The starting design was an 87-residue minibinder that lay against its target, a bacterial Mut7-C RNAse domain-containing protein, mainly along its second helix. Every structure and binding effect described here was computed, so each is a presumably sensible estimate rather than a measurement.

The target sequence: MRLISNLKFIVDNNVGKLAKWLRIMGYDTLFFNGSDDSGMIAIALAEDRVILTRDTQIIKRRVVTRGQLKAILIQSDEPERQMRQVIDSLNLDWQFKSFTICLECNQPLVERSKQQVKDLVPPYVFKTQSQYMECPACHRIYWRGTHWQAMTKKLGKFTKS

The starting binder: NNDDEDDEGFRQLFREIYREFAPLFRRDIRGIREDSEERGDTLEQFAEHALQESMLESLSEVEDFLEVFGDDLTEAEIAALRAVAAQ

Backbone model:
């Protein structure tokens, strides 16, 4: 069984909501917002990305059927089933890589000290949190508050049922 | 592509998350409000802080949050959240 801790993904519009969840788990996930399947495939090949799609024509491409490129046909439109399919198919490690990828920009996050964020986060957050991460591209600041804890606990339930 | 059925599935998932962990979210609402009152924040400042803490960026996300927690907020607070989210 292959250890898959460094997987990268590319998703298109028909499964775009998966990108945020994969980024929560810490996986580099590119959202392809073009209309050209060949463009998406070229990026996936160049950057060694797994394609997640509901488009059966992509699955039929020669580079996929010959094994040069991995693509997964997402079979359900229910979010829990989509996440379960991806996690189970690839044996993803959803726990140890979380809190490392910007949910909006897909960039690796950089740790910030409490002093560095003093005037950049809500005062309630500043009082209640001790670990902060910042996206170097968009400067969005993240912390492991209630929203983050609830989302990650929900992810754990996808893998158990 | 704005696919309403796929969007509704994820919106339902978030509403389930809010309900499942509701006591924690309610505690944060109260904490943010108490801090804002202590500082003398405007309703707009309260709403900005609440949206940032809850990671809510769109009006549809705010509406899903309010479906679960609307009774924990005043009408003025709700209006401020909607106004800031619409920017």
């Amino acid at each position: 069984m292959r250890l898959i801790s460094n997987l990268k993904f590319i998703v298109d519009n028909n499964v775009g909501k998966l990108a945020k969840w994969l980024r929560i788990m810490g996986y580099d996930t590119l959202f392809f917002n073009g209309s050209d399947d060949s463009g998406m495939i070229a990026i996936a090949l160049a950057e060694d990305r797994v394609i997640l799609t509901r488009d059966t024509q992509i699955i039929k491409r020669r580079v996929v059927t010959r094994g040069q490129l991995k693509a997964i046909l997402i079979q359900s439109d229910e979010p829990e089933r989509q996440m379960r399919q991806v996690i189970d198919s690839l044996n993803l490690d959803w726990q140890f890589k979380s809190f490392t990828i910007c949910l909006e920009c897909n960039q690796p996050l950089v740790e910030r000290s409490k002093q560095q964020v003093k005037d950049l986060v809500p005062p309630y957050v500043f009082k209640t949190q001790s670990q902060y991460m910042e996206c170097p591209a968009c400067h969005r600041i993240y912390w492991r508050g209630t929203h983050w804890q609830a989302m990650t606990k929900k992810l754990g339930k996808f893998t158990k049922s | 592509n704005n696919d309403d059925e796929d969007d509704e599935g994820f919106r339902q998932l978030f509403r389930e998350i809010y309900r499942e962990f509701a006591p924690l979210f309610r505690r944060d609402i109260r904490g943010i409000r108490e801090d804002s009152e202590e500082r003398g924040d405007t309703l707009e400042q309260f709403a900005e802080h609440a949206l940032q803490e809850s990671m809510l960026e769109s009006l549809s996300e705010v509406e899903d949050f309010l479906e679960v927690f609307g009774d924990d907020l005043t009408e003025a607070e709700i209006a401020a959240l909607r106004a800031v989210a619409a920017q």

At one end of that helix, binder Phe10, Leu13, Phe14 and Ile17 gathered around target Trp21. In the middle, binder Glu20, Phe21 and Phe25 faced the target's helical stretch from Thr146 to Lys157. The far end, together with the third helix, met target Pro122, Pro123 and Tyr124. Each mutant was compared with the best design so far, which I will call the template.

The p.Asp7Ala and p.Arg39Lys change was predicted to hurt binding severely. Binder Asp7 had formed a salt bridge with target Lys17, and binder Arg39 had rested on target Pro123. Alanine removed a charge while lysine kept one, but the mutant could not be placed reliably, so the cause stayed uncertain.

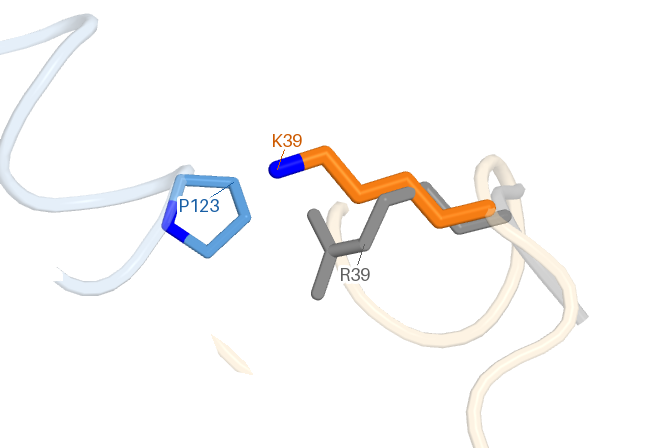
The p.Arg39Lys substitution is laid onto the template's pose beside target Pro123, with the old side chain gray, the new one orange and the target blue. In every panel, a dashed line is a polar contact in that particular model; a bond that most other predictions lack is treated as absent in the text.

Benchmarked against the template, the mutant with p.Glu20Phe and p.Met55Ile ranked far lower for predicted binding. Binder Glu20 had paired with target Lys154 and Lys157, while binder Met55 had touched target Tyr142 and His147. No dependable pose emerged. Losing an acid beside two lysines was a plausible cost, though it could not be separated from losing the methionine.

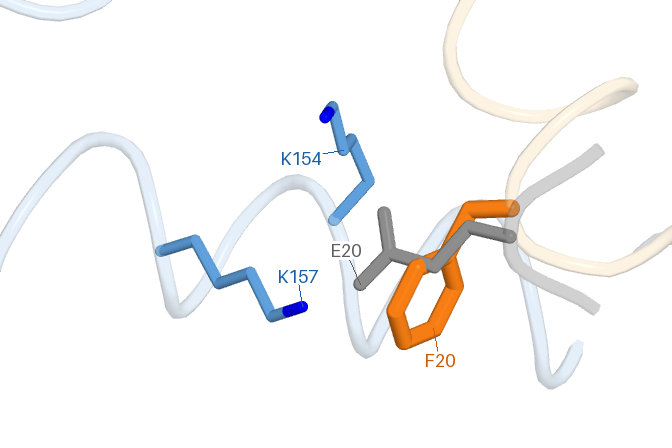
Here p.Glu20Phe is overlaid on the template's pose near target Lys154 and Lys157.

Computed scoring of p.Asp7Glu placed it below the template. Glutamate kept the charge that had paired with target Lys17 but added a carbon. Perhaps length mattered in this binder loop, although without a trustworthy pose the contacts could not tell us.

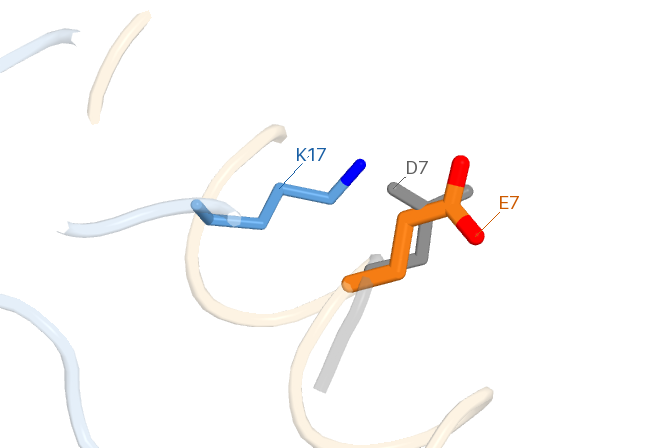
The p.Asp7Glu substitution is laid onto the template's pose beside target Lys17.

Carrying p.Phe25Tyr, the binder was expected to attach much more firmly. The ring still lay against target Thr146, His147 and Ala150, and the residue now also hydrogen-bonded to His147. Binder Phe14, Glu53 and Met55 gained contacts with target His147, Thr146 and Met151, respectively, though Glu53 left target Val125. The added hydroxyl probably supplied a polar anchor without sacrificing aromatic packing. This mutant became the template.

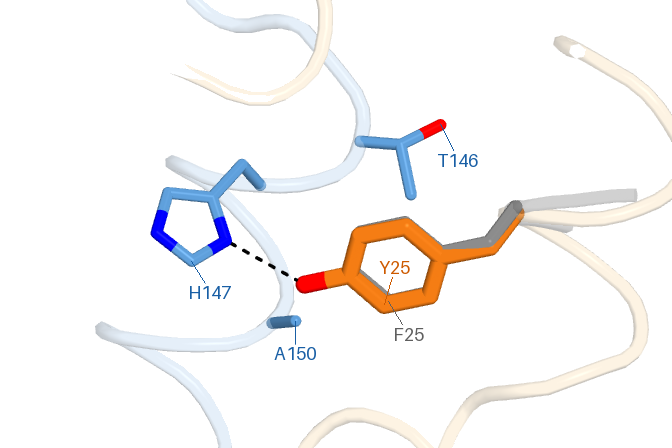
The p.Phe25Tyr substitution appears with target Thr146, His147 and Ala150.

Swapping in p.Asp28Arg and p.Glu53Arg left a far weaker predicted binder. Binder Asp28 had hydrogen-bonded to target Tyr124 and Thr146, and binder Glu53 to target Trp143 and the Thr146 backbone. Two long, positive side chains may have suited these sites poorly, but the mutant's placement was too uncertain to say.

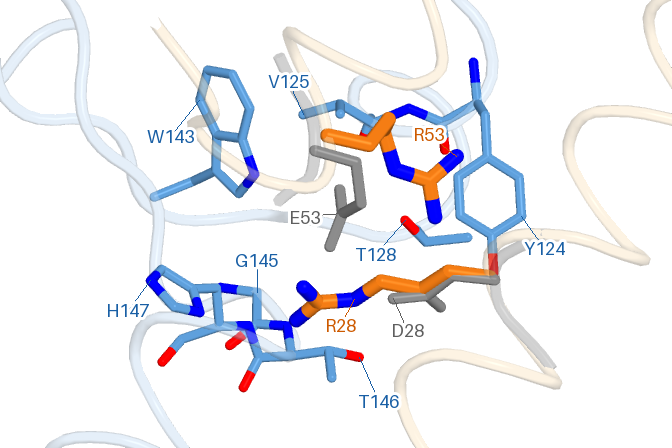
Both p.Glu53Arg and p.Asp28Arg are overlaid on the template's pose near target Tyr124, Trp143 and Thr146.

Next came the binder carrying p.Phe14Val and p.Asp28Trp, which greatly underperformed the template in predicted binding. Binder Phe14 had spanned target Trp21, His147 and Met151, whereas valine made no lasting contact. The new tryptophan touched target Thr146 but lacked the aspartate's hydrogen bonds. Either loss could have explained the drop.

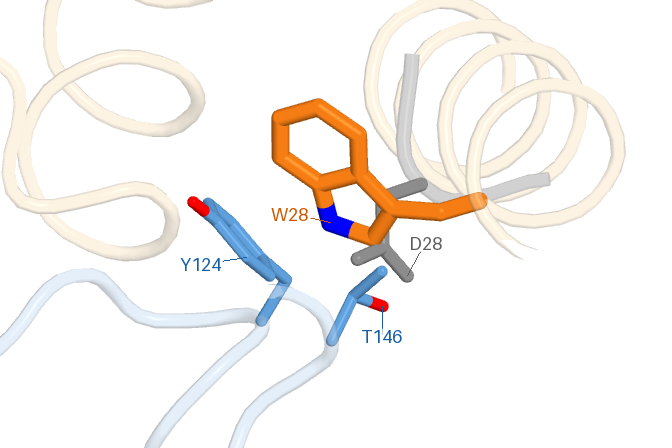
The p.Asp28Trp substitution appears with target Tyr124 and Thr146.

The p.Phe10Glu and p.Gln52Ile change hurt modelled binding. Binder Glu10 gained a salt bridge to target Lys17 but gave up the ring's contacts with target Trp21 and Pro79. Binder Ile52 met target Pro122 and Trp143, just as glutamine had. That pointed, tentatively, to a charge pair being a poor trade for hydrophobic packing.

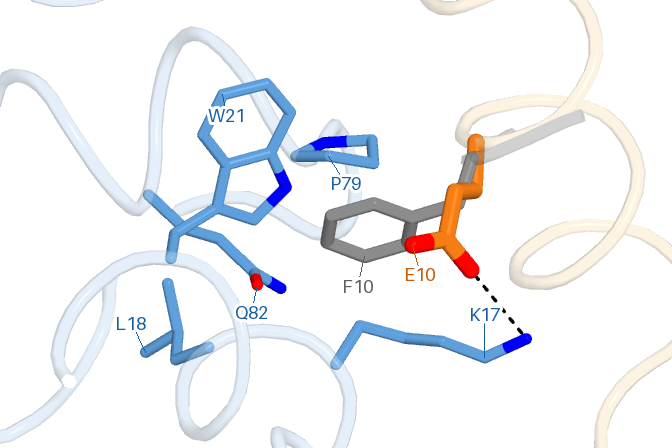
Here p.Phe10Glu is drawn with target Lys17, Trp21 and Pro79.

Set against the template, the p.Phe21Gln mutant ranked about equally for predicted binding. The binder's phenylalanine had leaned on target Ala150 and Lys153. Glutamine kept the first contact and hydrogen-bonded to the lysine, while binder Glu16 gained a salt bridge to target Lys154. Polar contacts apparently made up for the ring, and the template stayed unchanged.

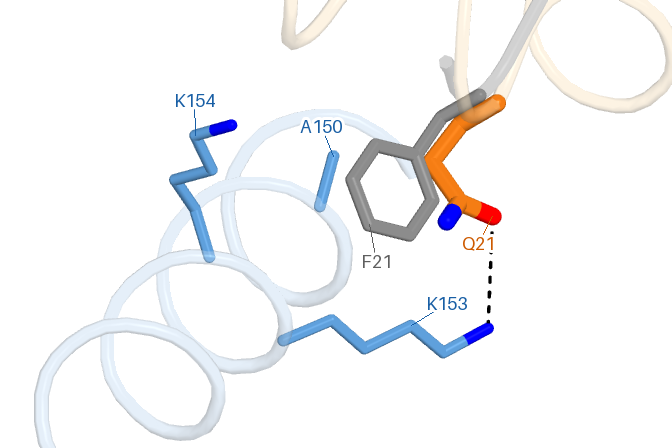
The p.Phe21Gln substitution appears with target Ala150, Lys153 and Lys154.

Scoring of p.Phe10Trp with p.Leu24Ala placed the mutant above the template for predicted binding. Binder Trp10 retained target Lys17, Trp21 and Pro79, and its larger ring also reached Leu18. Binder Ala24 settled against target Thr146, which leucine had only grazed. Broader coverage, a closer fit or both may have helped, and both substitutions entered the template.

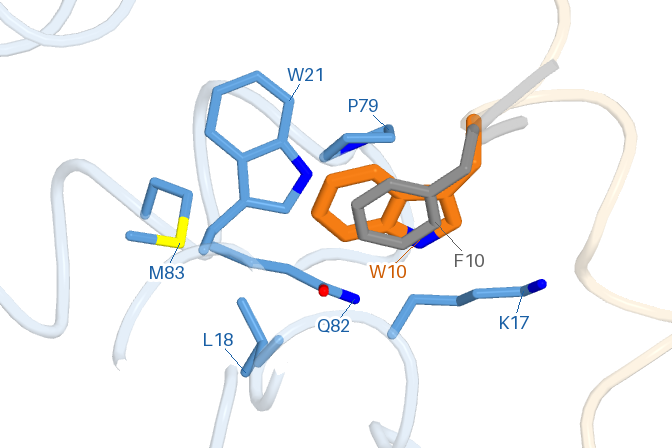
Here p.Phe10Trp is drawn with target Lys17, Leu18, Trp21 and Pro79.

With p.Tyr25Leu, the binder was expected to attach much less firmly. Leucine held on to target Thr146 but lost Ala150 and His147, hydrogen bond included. Binder Phe14 also lost target His147, and binder Glu20 its salt bridge to target Lys154. Despite some new contacts elsewhere, hydrophobicity alone seemed no replacement for tyrosine's reach and hydroxyl.

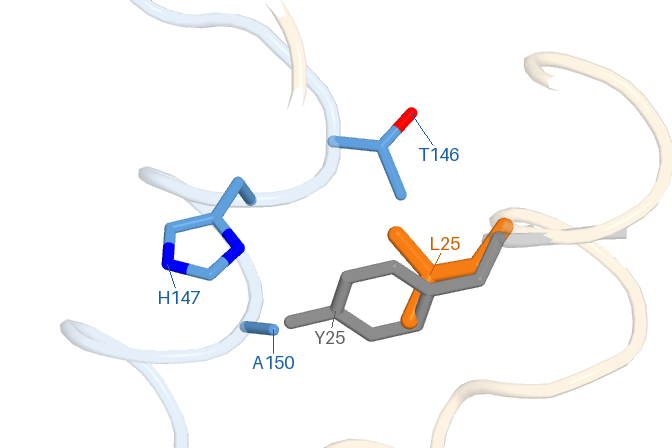
The p.Tyr25Leu substitution appears with target Thr146, His147 and Ala150.

Swapping in p.Trp10Phe and p.Phe21Asn left the predicted binding about as good as before. Binder Phe10 no longer reached target Leu18, while binder Asn21, like glutamine earlier, touched target Ala150 and hydrogen-bonded to Lys153. The two effects may have been small or may have cancelled. Neither substitution was kept.

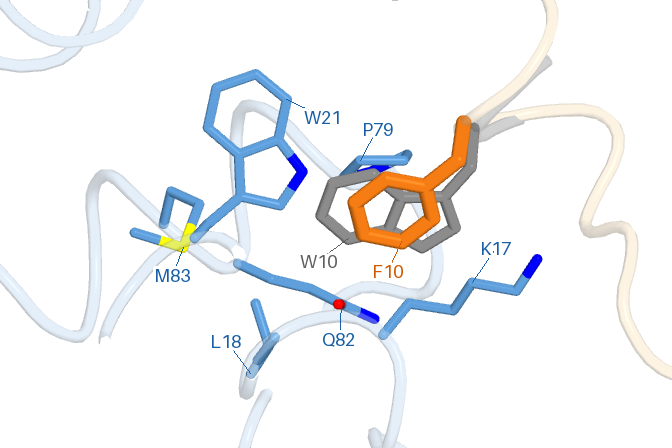
Here p.Trp10Phe is drawn with target Lys17, Leu18, Trp21 and Pro79.

The binder carrying p.Asn1Ser and p.Phe21Ile fell far short of the template in computed binding. Binder position 1 had no stable target contact either way. Binder Ile21 met target Thr146 and His147 instead of Ala150 and Lys153, and binder Tyr25 lost its hydrogen bond to that histidine. Since glutamine and asparagine had been tolerated, isoleucine's branching near the backbone was a likelier problem than the missing ring.

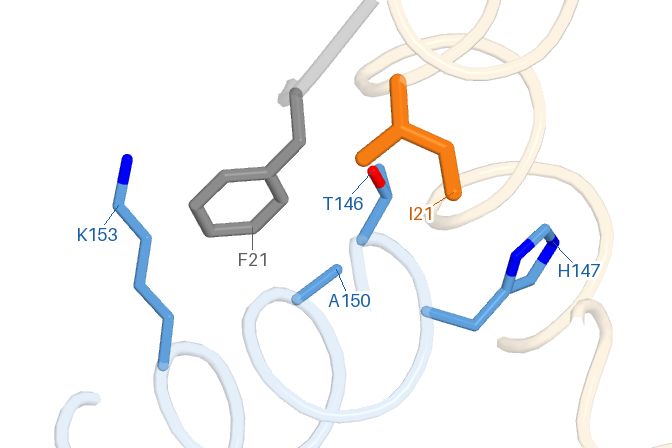
The p.Phe21Ile substitution appears with target Thr146, His147, Ala150 and Lys153.

The p.Gly9Ala and p.Trp10Leu change was predicted to hurt binding. Binder position 9 only skimmed the target, before and after. Binder Leu10 kept target Lys17 and Pro79 but lost Leu18 and Trp21, suggesting that a smaller, aliphatic side chain could not cover this patch.

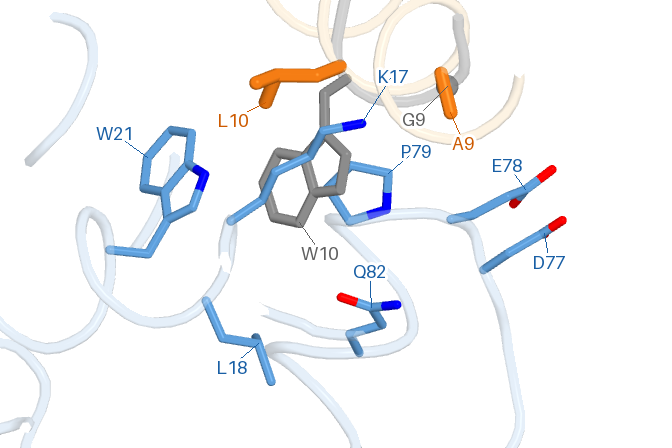
Both p.Trp10Leu and p.Gly9Ala are drawn with target Lys17, Leu18, Trp21 and Pro79.

Benchmarked against the template, the p.Asp3Pro mutant ranked about level for predicted binding. Neither residue at this spot in the binder's first helix engaged the target consistently, which probably explained the indifference. The template kept its aspartate.

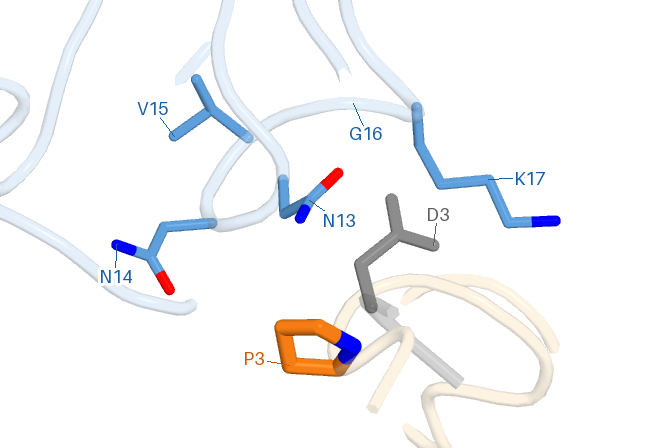
The p.Asp3Pro substitution appears with target Asn13 through Lys17.

Computed scoring of p.Asp3Leu with p.Arg27Leu put the mutant far below the template. Binder Asp3 had made no persistent contact, and binder Arg27 had merely brushed target Tyr124. No reliable pose was found, and those sparse contacts did not explain the fall.

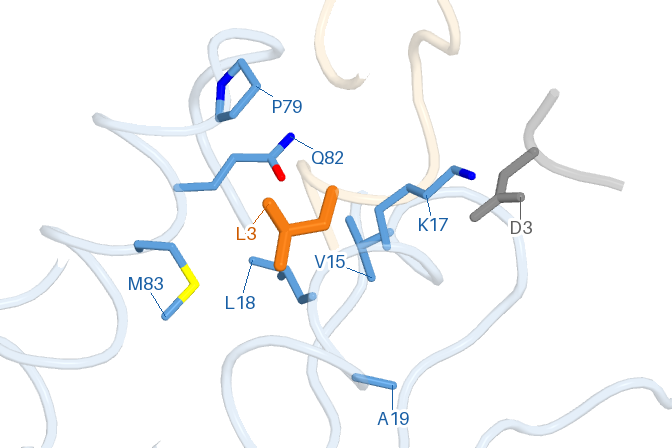
Here p.Asp3Leu is laid onto the template's pose with target Lys17, Leu18 and Pro79.

Carrying p.Trp10Ala and p.Met55Thr, the binder was expected to hold less firmly. Of tryptophan's target partners, alanine kept only Lys17, and binder Phe14 also slipped off target Trp21. Binder Thr55 scarcely reached target His147, where methionine had rested. Both smaller side chains gave up packing, so either could have contributed.

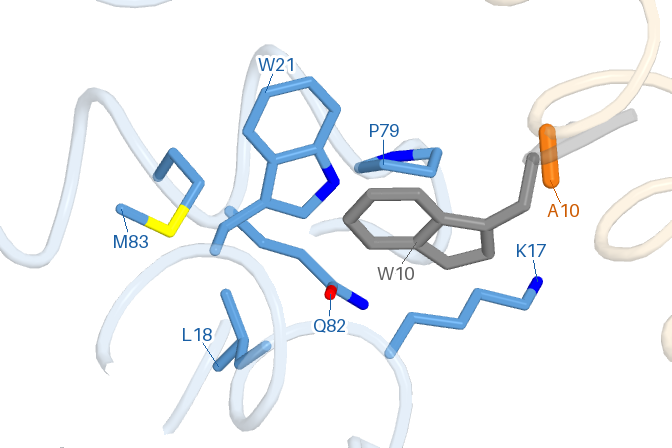
The p.Trp10Ala substitution appears with target Lys17, Leu18, Trp21 and Pro79.

Introducing p.Leu13Lys and p.Ile32Tyr left a much weaker binder in the prediction. Binder Leu13 had nestled against target Trp21 and Phe158, but lysine found no stable partner. Binder Tyr32 still met target Tyr124. The whole pose shifted, taking binder Trp10 off target Lys17 and Leu18, and binder Phe14 off target Trp21. A charge facing aromatic rings was a plausible cause, though the bulkier tyrosine could not be excluded.

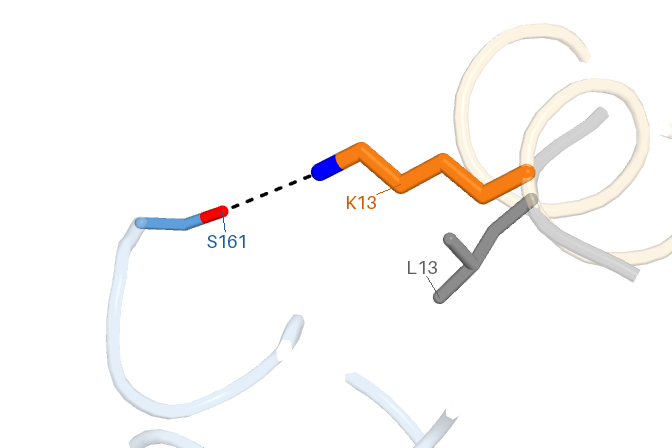
Here p.Leu13Lys is drawn with target Ser161, the template being laid onto the mutant's pose.

Then came the binder carrying p.Asp35Val and p.Glu53Val, which outperformed the template in predicted binding. Binder position 35 traded a salt bridge with target Lys127 for packing against Pro123 and Tyr124. Binder position 53 exchanged hydrogen bonds to target Trp143 and Thr146 for contact with Pro122. Small nonpolar side chains may have suited these rings better than acids, which are costly to strip of water. Both substitutions were kept, with their separate shares unknown.

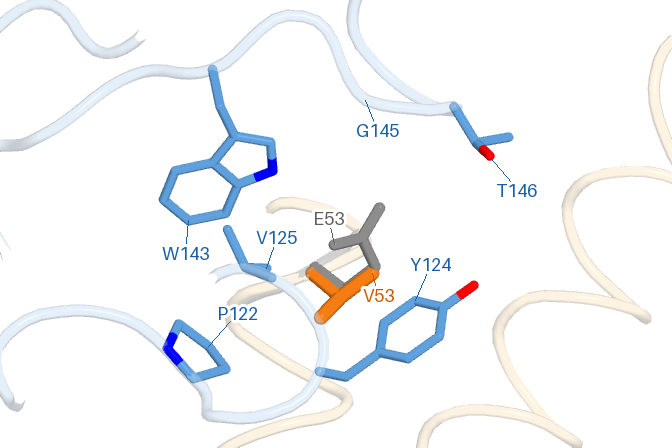
The p.Glu53Val substitution appears with target Pro122, Trp143 and Thr146.

That mutant was the best overall. It combined p.Phe10Trp, p.Leu24Ala, p.Phe25Tyr, p.Asp35Val and p.Glu53Val, had a confidently modelled interface, and ranked far above the start for predicted binding.

Its sequence: NNDDEDDEGWRQLFREIYREFAPAYRRDIRGIREVSEERGDTLEQFAEHALQVSMLESLSEVEDFLEVFGDDLTEAEIAALRAVAAQ

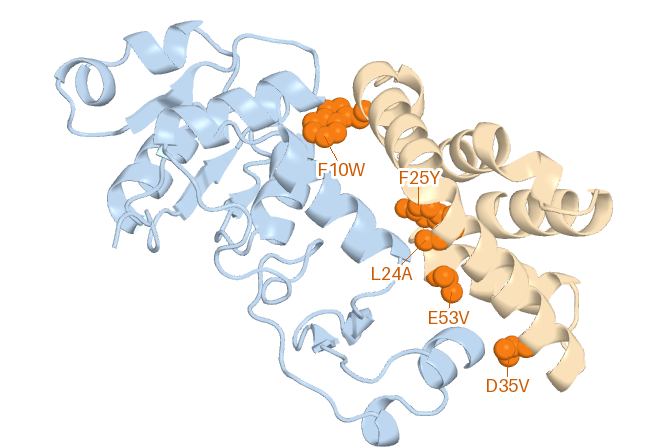
The whole final complex shows the target in pale blue and the binder in pale orange, with side chains that differ from the start as orange spheres.

So what did this target want? Most clearly, the predictions favored tyrosine at binder position 25, both packing against and hydrogen-bonding to target His147. Around target Trp21, they favored an aromatic ring at binder position 10, with hydrophobic Leu13 and Phe14 alongside. Binder position 21 accepted phenylalanine or an amide. On the evidence of paired substitutions only, they also favored alanine at binder position 24, valines at 35 and 53 against the target's prolines, and keeping binder Glu20, Asp28 and Met55.

The predictions disfavored leucine at binder position 25 and glutamate at 7. With the same caution about pairs, they went against small or charged side chains in the cluster around target Trp21, isoleucine at binder position 21, and arginines at 28 and 53.